User: The target is thioredoxin from Mesangiospermae: MGSSLSSSSTGDSSESSRVQAIHSSGEWRNHFNSLKNSSQLIVIDFTATWCGPCKMMAPIFADLAEKFTDVVFVKIDVDELMDVSREFGVQAMPTFVLLKQGKEVDKVVGAKKDELEKKIEMHRTPGC

The starting nanobody, numbered sequentially like the target, is: QVQLQESGGGLVQPGGSLRLSCAASGFTGRNYVMSWVRQAPGEGREWVSDIYVDSGSTFYADSVKGRFTIARDNVKNTLYLLMDSLKSDDTAVYYCARHRYDPDNGAVGFPHWGQGTQVTVSS

Predicted structure:
């Protein structure tokens, strides 16, 4: 099957991105249920398109996802999935919720990159 | 009820300028951010600029830095976006929005939105 004629500079960012966007309640339920049986740390970025600090934090979150390949990185737009954001008590944006086996183990409220990285390192995998 | 109404959009050639206005009614007291957010055809919304009502601090998306200026007239309760050096990529509906913020916790709650004003940059 022939591939794109595009130059190398047009690489598909969705294939290189380790941040998984969730857009529907069904998609969330399936993802969450599969992760309940995993020992991997899950980090959820609760974000909004109108939120300047969220926009500024997005590339940092993507960089963390590239750094911590043993951690699952998810983003959820609070305007798309209000029920999910309420389930986790999200009242400010951005909020980063850290989960293990379906349970919240930590939370970072606000665009606090150093705190987020520290907490990810603290909670990732038992060997760490 | 807070009401936001944008105006000043239009058709402009590349390199041109426009000034958008957003008339706000209602309380604009403390701990609010006023924002411009745009949406190009077939695209998601893209944050453009913030002004923090209490401090007057301003912030811009990288795509508009140096070309756009956000300002607010506290007496008239009007938000402005001065857009210079316009490019075809700036074509979008521009919305003004207002949301609360917490200095320690970020954006709180959900914004009030205007109806939007169309900006078209075309040669």
């Amino acid at each position: 099957m022939g591939s794109s004629l595009s130059s190398s500079s047009t690489g598909d960012s969705s294939e290189s991105s380790r941040v998984q966007a969730i857009h529907s309640s069904g998609e969330w339920r399936n993802h969450f249920n599969s992760l309940k049986n995993s020992s991997q740390l899950i980090v959820i970025d609760f974000t909004a398109t109108w939120c300047g600090p969220c926009k500024m934090m997005a590339p940092i979150f993507a960089d963390l996802a590239e750094k911590f390949t043993d951690v699952v990185f998810v983003k959820i737009d609070v305007d798309e999935l209000m029920d999910v954001s309420r389930e986790f008590g999200v009242q400010a944006m951005p909020t980063f919720v850290l989960l293990k086996q379906g349970k919240e183990v930590d939370k970072v409220v606000g665009a606090k990159k150093d705190e987020l990285e520290k907490k990810i390192e603290m909670h990732r995998t038992p060997g760490c | 009820q807070v009401q936001l109404q944008e105006s000043g959009g239009g058709l402009v050639q590349p390199g041109g300028s426009l000034r958008l206005s957003c008339a706000a009614s209602g309380f604009t007291g403390r701990n609010y951010v006023m924002s411009w957010v745009r949406q190009a055809p077939g695209e998601g919304r893209e944050w453009v600029s913030d002004i923090y009502v209490d401090s007057g601090s301003t912030f811009y998306a990288d795509s508009v830095k140096g070309r756009f200026t956000i300002a607010r007239d506290n007496v008239k309760n009007t938000l402005y976006l001065l857009m210079d050096s316009l490019k075809s990529d700036d074509t979008a509906v521009y919305y003004c929005a207002r949301h609360r913020y917490d200095p320690d916790n970020g954006a709180v709650g959900f914004p009030h939105w205007g109806q939007g004003t169309q900006v078209t940059v075309s040669s």

Reply: All structures and binding effects here are computed predictions, not measurements.

User: What does Y52L do in the binder's CDR2, where the tyrosine grazes target P53?

Reply: Predicted binding is unchanged, so the start remains the reference, the best design so far. Leucine makes no lasting contact, suggesting that the ring contributes little.

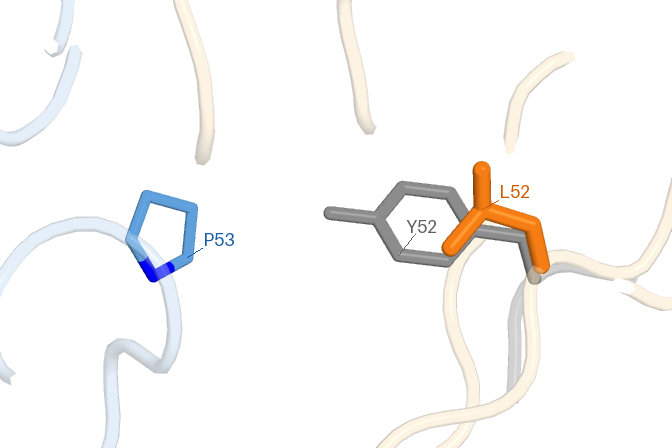
Y52L beside target P53, with the old side chain gray, the new one orange and target residues blue. Dashes in these pictures mark polar contacts in a single prediction; the description keeps to bonds found in a majority of the models.

User: What about D104Q with P111F in CDR3? D104 has a backbone hydrogen bond to target K112, and P111 rests against target W50.

Reply: This design ranks far worse. F111 still meets W50, but Q104 only brushes K112, the pose shifts, and binder G109 loses its backbone bond to target Q91. Either substitution could be responsible.

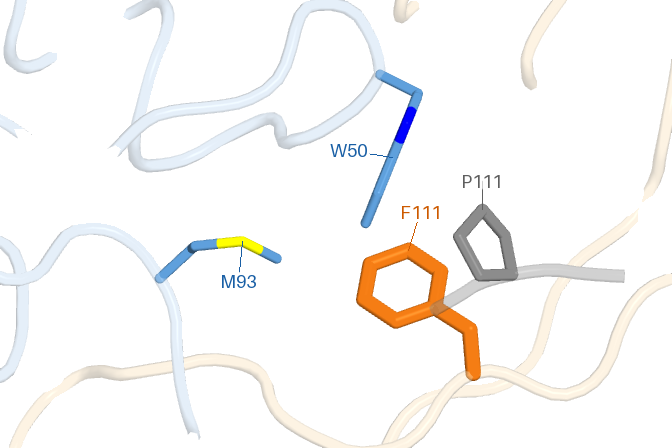
P111F with target W50 and M93.

User: And F59Y, where CDR2 lies against target M56?

Reply: The ranking holds level. Tyrosine keeps that contact, so its hydroxyl apparently adds little.

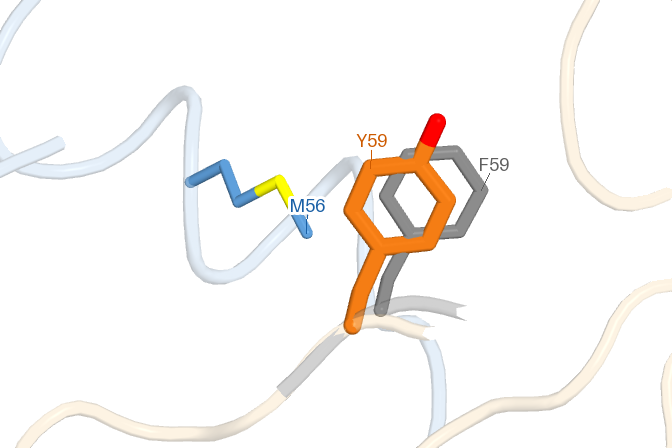
F59Y beside target M56.

User: Suppose F59W comes with A107L? F59 contacts target M56, while A107 in CDR3 touches target W50 and pairs backbones with target M93.

Reply: The modelled interface improves, making this the reference. W59 stays on M56, and L107 keeps the M93 bond while packing against target C51 and P53. Either larger side chain may bury more nonpolar surface.

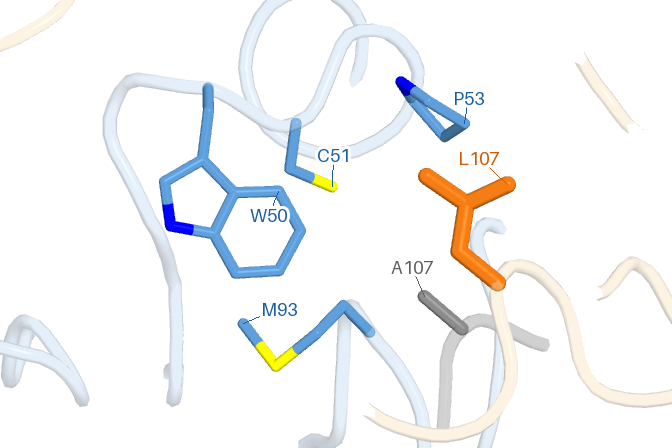
A107L among target W50, C51, P53 and M93.

User: How do W59G and N105S fare? W59 covers target M56, and N105 in CDR3 meets target V109.

Reply: They bring a predicted loss. G59 lets go of M56, and S105 only skims target A92, M93, V109 and G110. Thinner packing at either site could explain it.

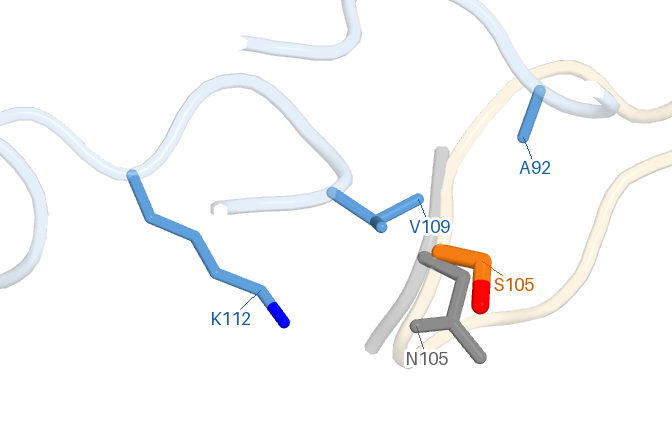
N105S with target A92, V109 and K112.

User: What of Y52R with N105D, replacing a light touch on target P53 and packing against target V109?

Reply: Predicted binding is reduced. R52 finds no stable partner, while D105 stays against V109. The new charges may matter, but the contacts offer no clear explanation.

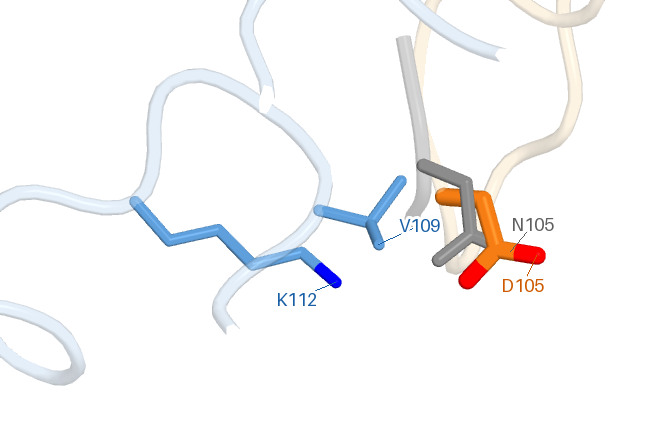
N105D near target V109 and K112.

User: And D50Y with H99T? D50 in CDR2 grazes target G52 and P53, and H99 in CDR3 leans on target W50.

Reply: The modelled interface deteriorates sharply. Y50 settles against G52 and P53, but T99 loses the tryptophan. That loss may outweigh the added packing, or the tyrosine may itself fit poorly.

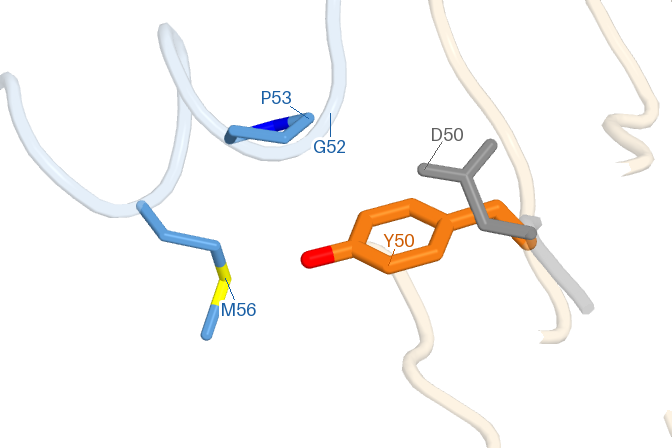
D50Y with target G52, P53 and M56.

User: What if that lightly touching aspartate changes by D50N, alongside G109E? In CDR3, G109 pairs backbones with target Q91.

Reply: The design ranks worse. N50 hydrogen-bonds to the backbone of target W50, but E109 loses the Q91 bond. The pose shifts: binder N105 and G106 gain backbone bonds to target A111, while framework V37 leaves target W50, and framework R45 and W47 lose their bonds to target T49. The new contacts seem not to repay those losses.

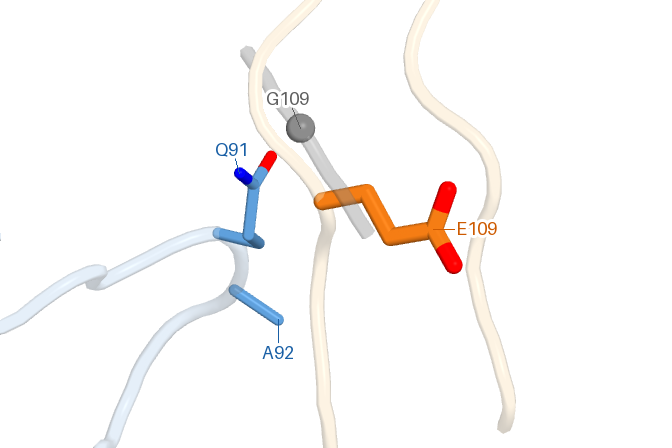
G109E beside target Q91 and A92.

User: What does L107S do? The leucine lies against target C51 and P53 and shares a backbone bond with target M93.

Reply: It gives a predicted gain and becomes the reference, retaining W59. S107 touches the target only lightly, but binder V108 takes over C51 and P53, and binder N105 gains packing on target K112. Binder D104 and G109 lose their backbone bonds. The small serine probably lets the loop settle with valine on that nonpolar patch.

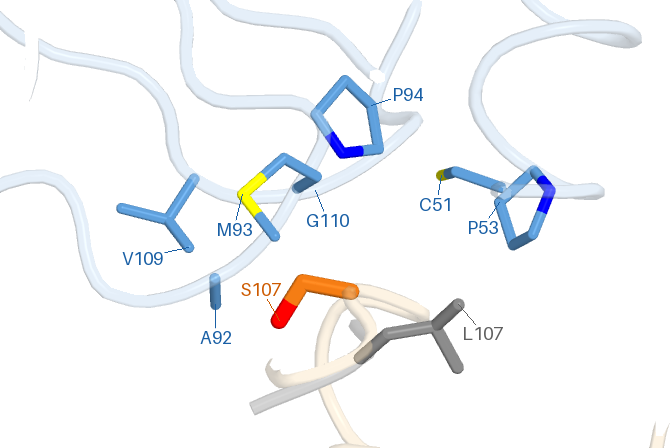
L107S with target C51, P53, A92, M93, P94, V109 and G110.

User: How about V53G with N105T? V53 in CDR2 has no lasting contact, while N105 meets target V109, G110 and K112 and pairs backbones with target A111.

Reply: Predicted binding stays about the same. G53 remains out of contact, and T105 keeps only V109. The contacts don't explain why this costs so little.

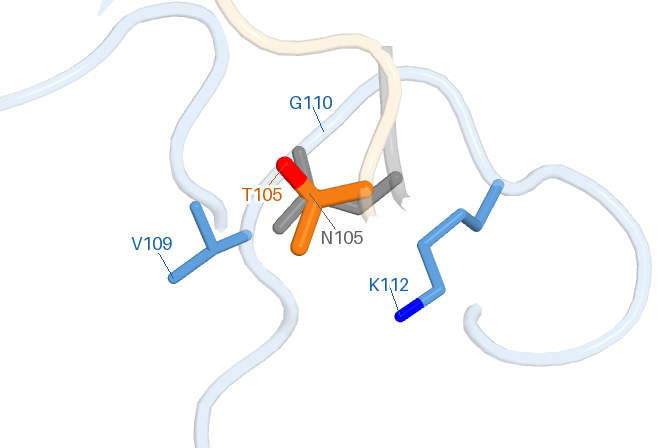
N105T with target V109, G110 and K112.

User: And G109S, now that the glycine only brushes target W50, Q91, A92 and M93?

Reply: It ranks level with the reference. Serine makes similarly faint contacts, so there appears to be room for a small side chain.

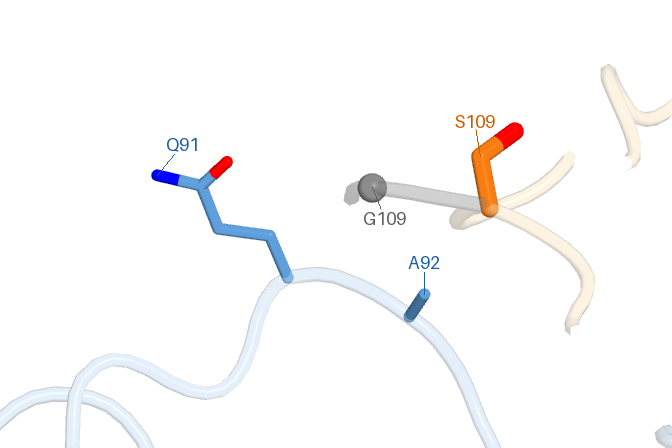
G109S near target Q91 and A92.

User: What happens with W59L and P111L, at residues resting on target M56 and W50 respectively?

Reply: There is a large predicted loss. L59 loses M56, while L111 still reaches W50. Removing either the aromatic surface or proline's backbone constraint could be the cause.

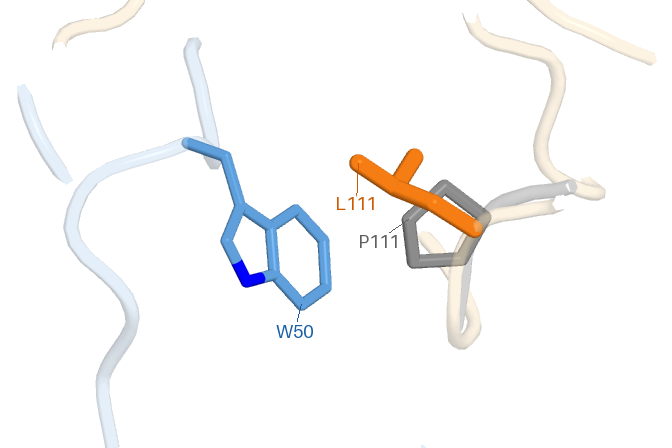
P111L beside target W50.

User: What about V108D? This CDR3 valine covers target C51 and P53 and bonds to the backbone of target M93.

Reply: It ranks far worse. The binder cannot be placed reliably, so its new contacts are unknown. Burying a carboxylate against that nonpolar patch would probably be costly.

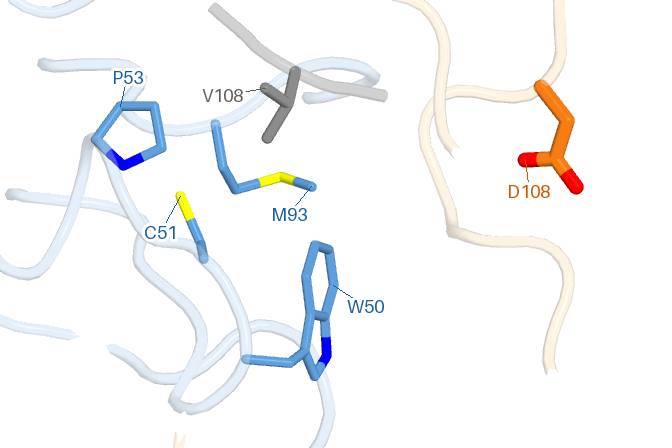
V108D laid onto the earlier design's pose, with target W50, C51, P53 and M93.

User: And Y52L with G106M in CDR3, where both original residues skim target P53?

Reply: The modelled interface is no better or worse. L52 makes no lasting contact, while M106 packs and pairs backbones with target A111. Binder N105 trades its packing on target V109 and K112 for a hydrogen bond to K112, so gains and losses may cancel.

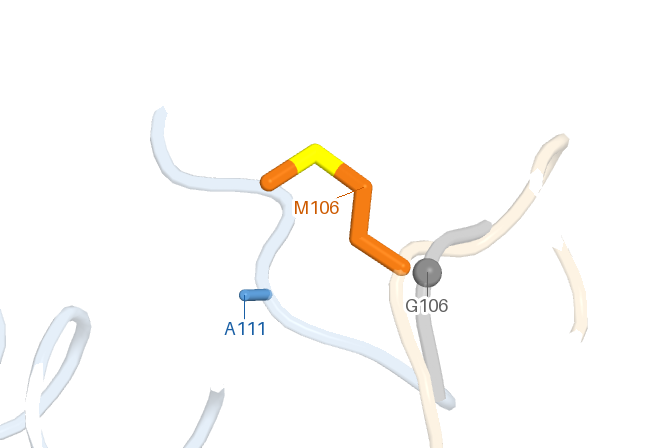
G106M beside target A111.

User: What does P111N alone do to the proline's contact with target W50?

Reply: Predicted binding is greatly reduced. Asparagine holds no steady contact, suggesting that proline's rigid, nonpolar ring matters against the tryptophan. That fits both paired designs that replace it.

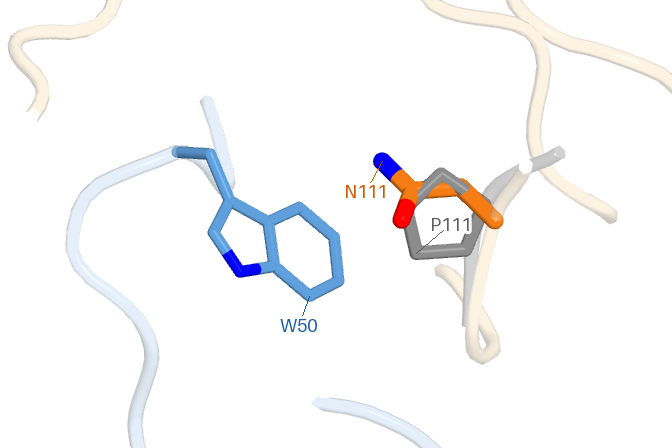
P111N beside target W50.

User: How do N105L and S107Y fare? N105 contacts target V109 through K112, and S107 grazes target A92, M93, P94, V109 and G110.

Reply: The modelled interface deteriorates. L105 keeps only V109. In a shifted pose, Y107 packs against target W50, C51 and P53 and bonds to the backbones of target G52 and M93. Binder D104 and G109 regain their bonds, but binder V108 loses its packing and its M93 bond. Displacing valine may be the cost, though L105 could contribute.

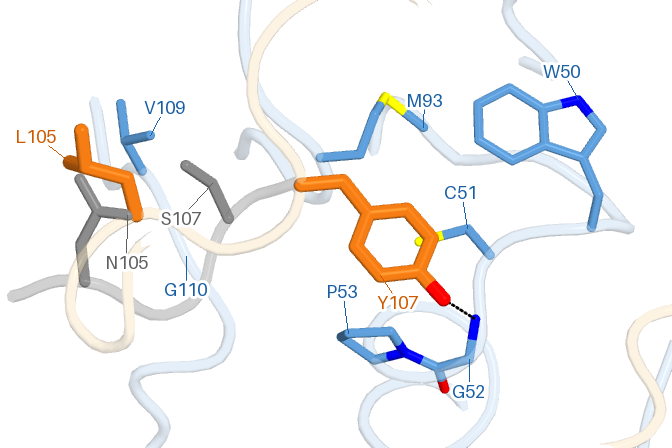
S107Y and N105L, the old binder laid onto the new pose, with target W50, C51, G52, P53, M93, V109 and G110.

User: And S107R alone, at that same lightly touching serine?

Reply: The predicted loss is large. R107 lies against target P53 and M93 and pairs backbones with M93. The bonds from binder D104 and G109 return, but binder V108 leaves target C51 and P53, and binder N105 stops packing on target K112. Arginine likely displaces valine while bringing charge to a nonpolar surface.

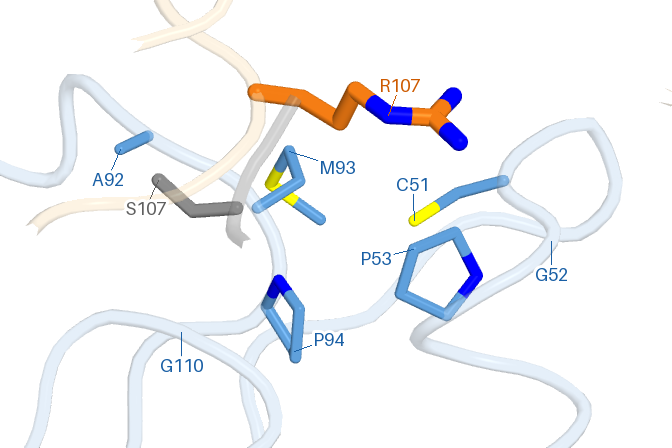
S107R with target C51, G52, P53, A92, M93, P94 and G110.

User: Which design is best overall, and what does this target want?

Reply: The best carries F59W and A107S, the latter by way of leucine, and ranks far better than the start, with a confidently predicted interface: QVQLQESGGGLVQPGGSLRLSCAASGFTGRNYVMSWVRQAPGEGREWVSDIYVDSGSTWYADSVKGRFTIARDNVKNTLYLLMDSLKSDDTAVYYCARHRYDPDNGSVGFPHWGQGTQVTVSS

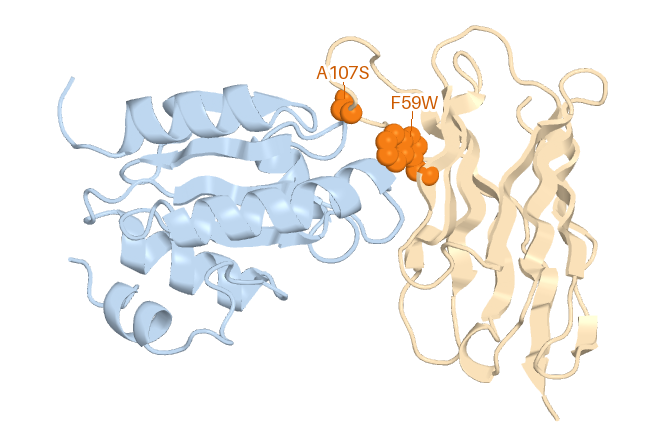
The final complex, target pale blue and binder pale orange, with side chains that differ from the start as orange spheres.

The predictions favor surrounding target W50 with rings and nonpolar side chains: framework V37, W47 and W113, and CDR3 H99, F110 and P111. Of these, only P111 is tested alone. They also favor an aromatic residue at binder 59 against target M56, and a small serine at binder 107, which appears to let binder V108 cover target C51 and P53 while pairing backbones with target M93. Further backbone bonds join binder R45 and W47 to target T49, and binder N105 to target A111, though threonine at 105 is tolerated.

The predictions argue against replacing binder P111, putting aspartate at 108, or placing a bulky residue, especially arginine, at 107. Paired substitutions also caution against losing binder H99 or the ring at 59, and against glutamate at binder 109.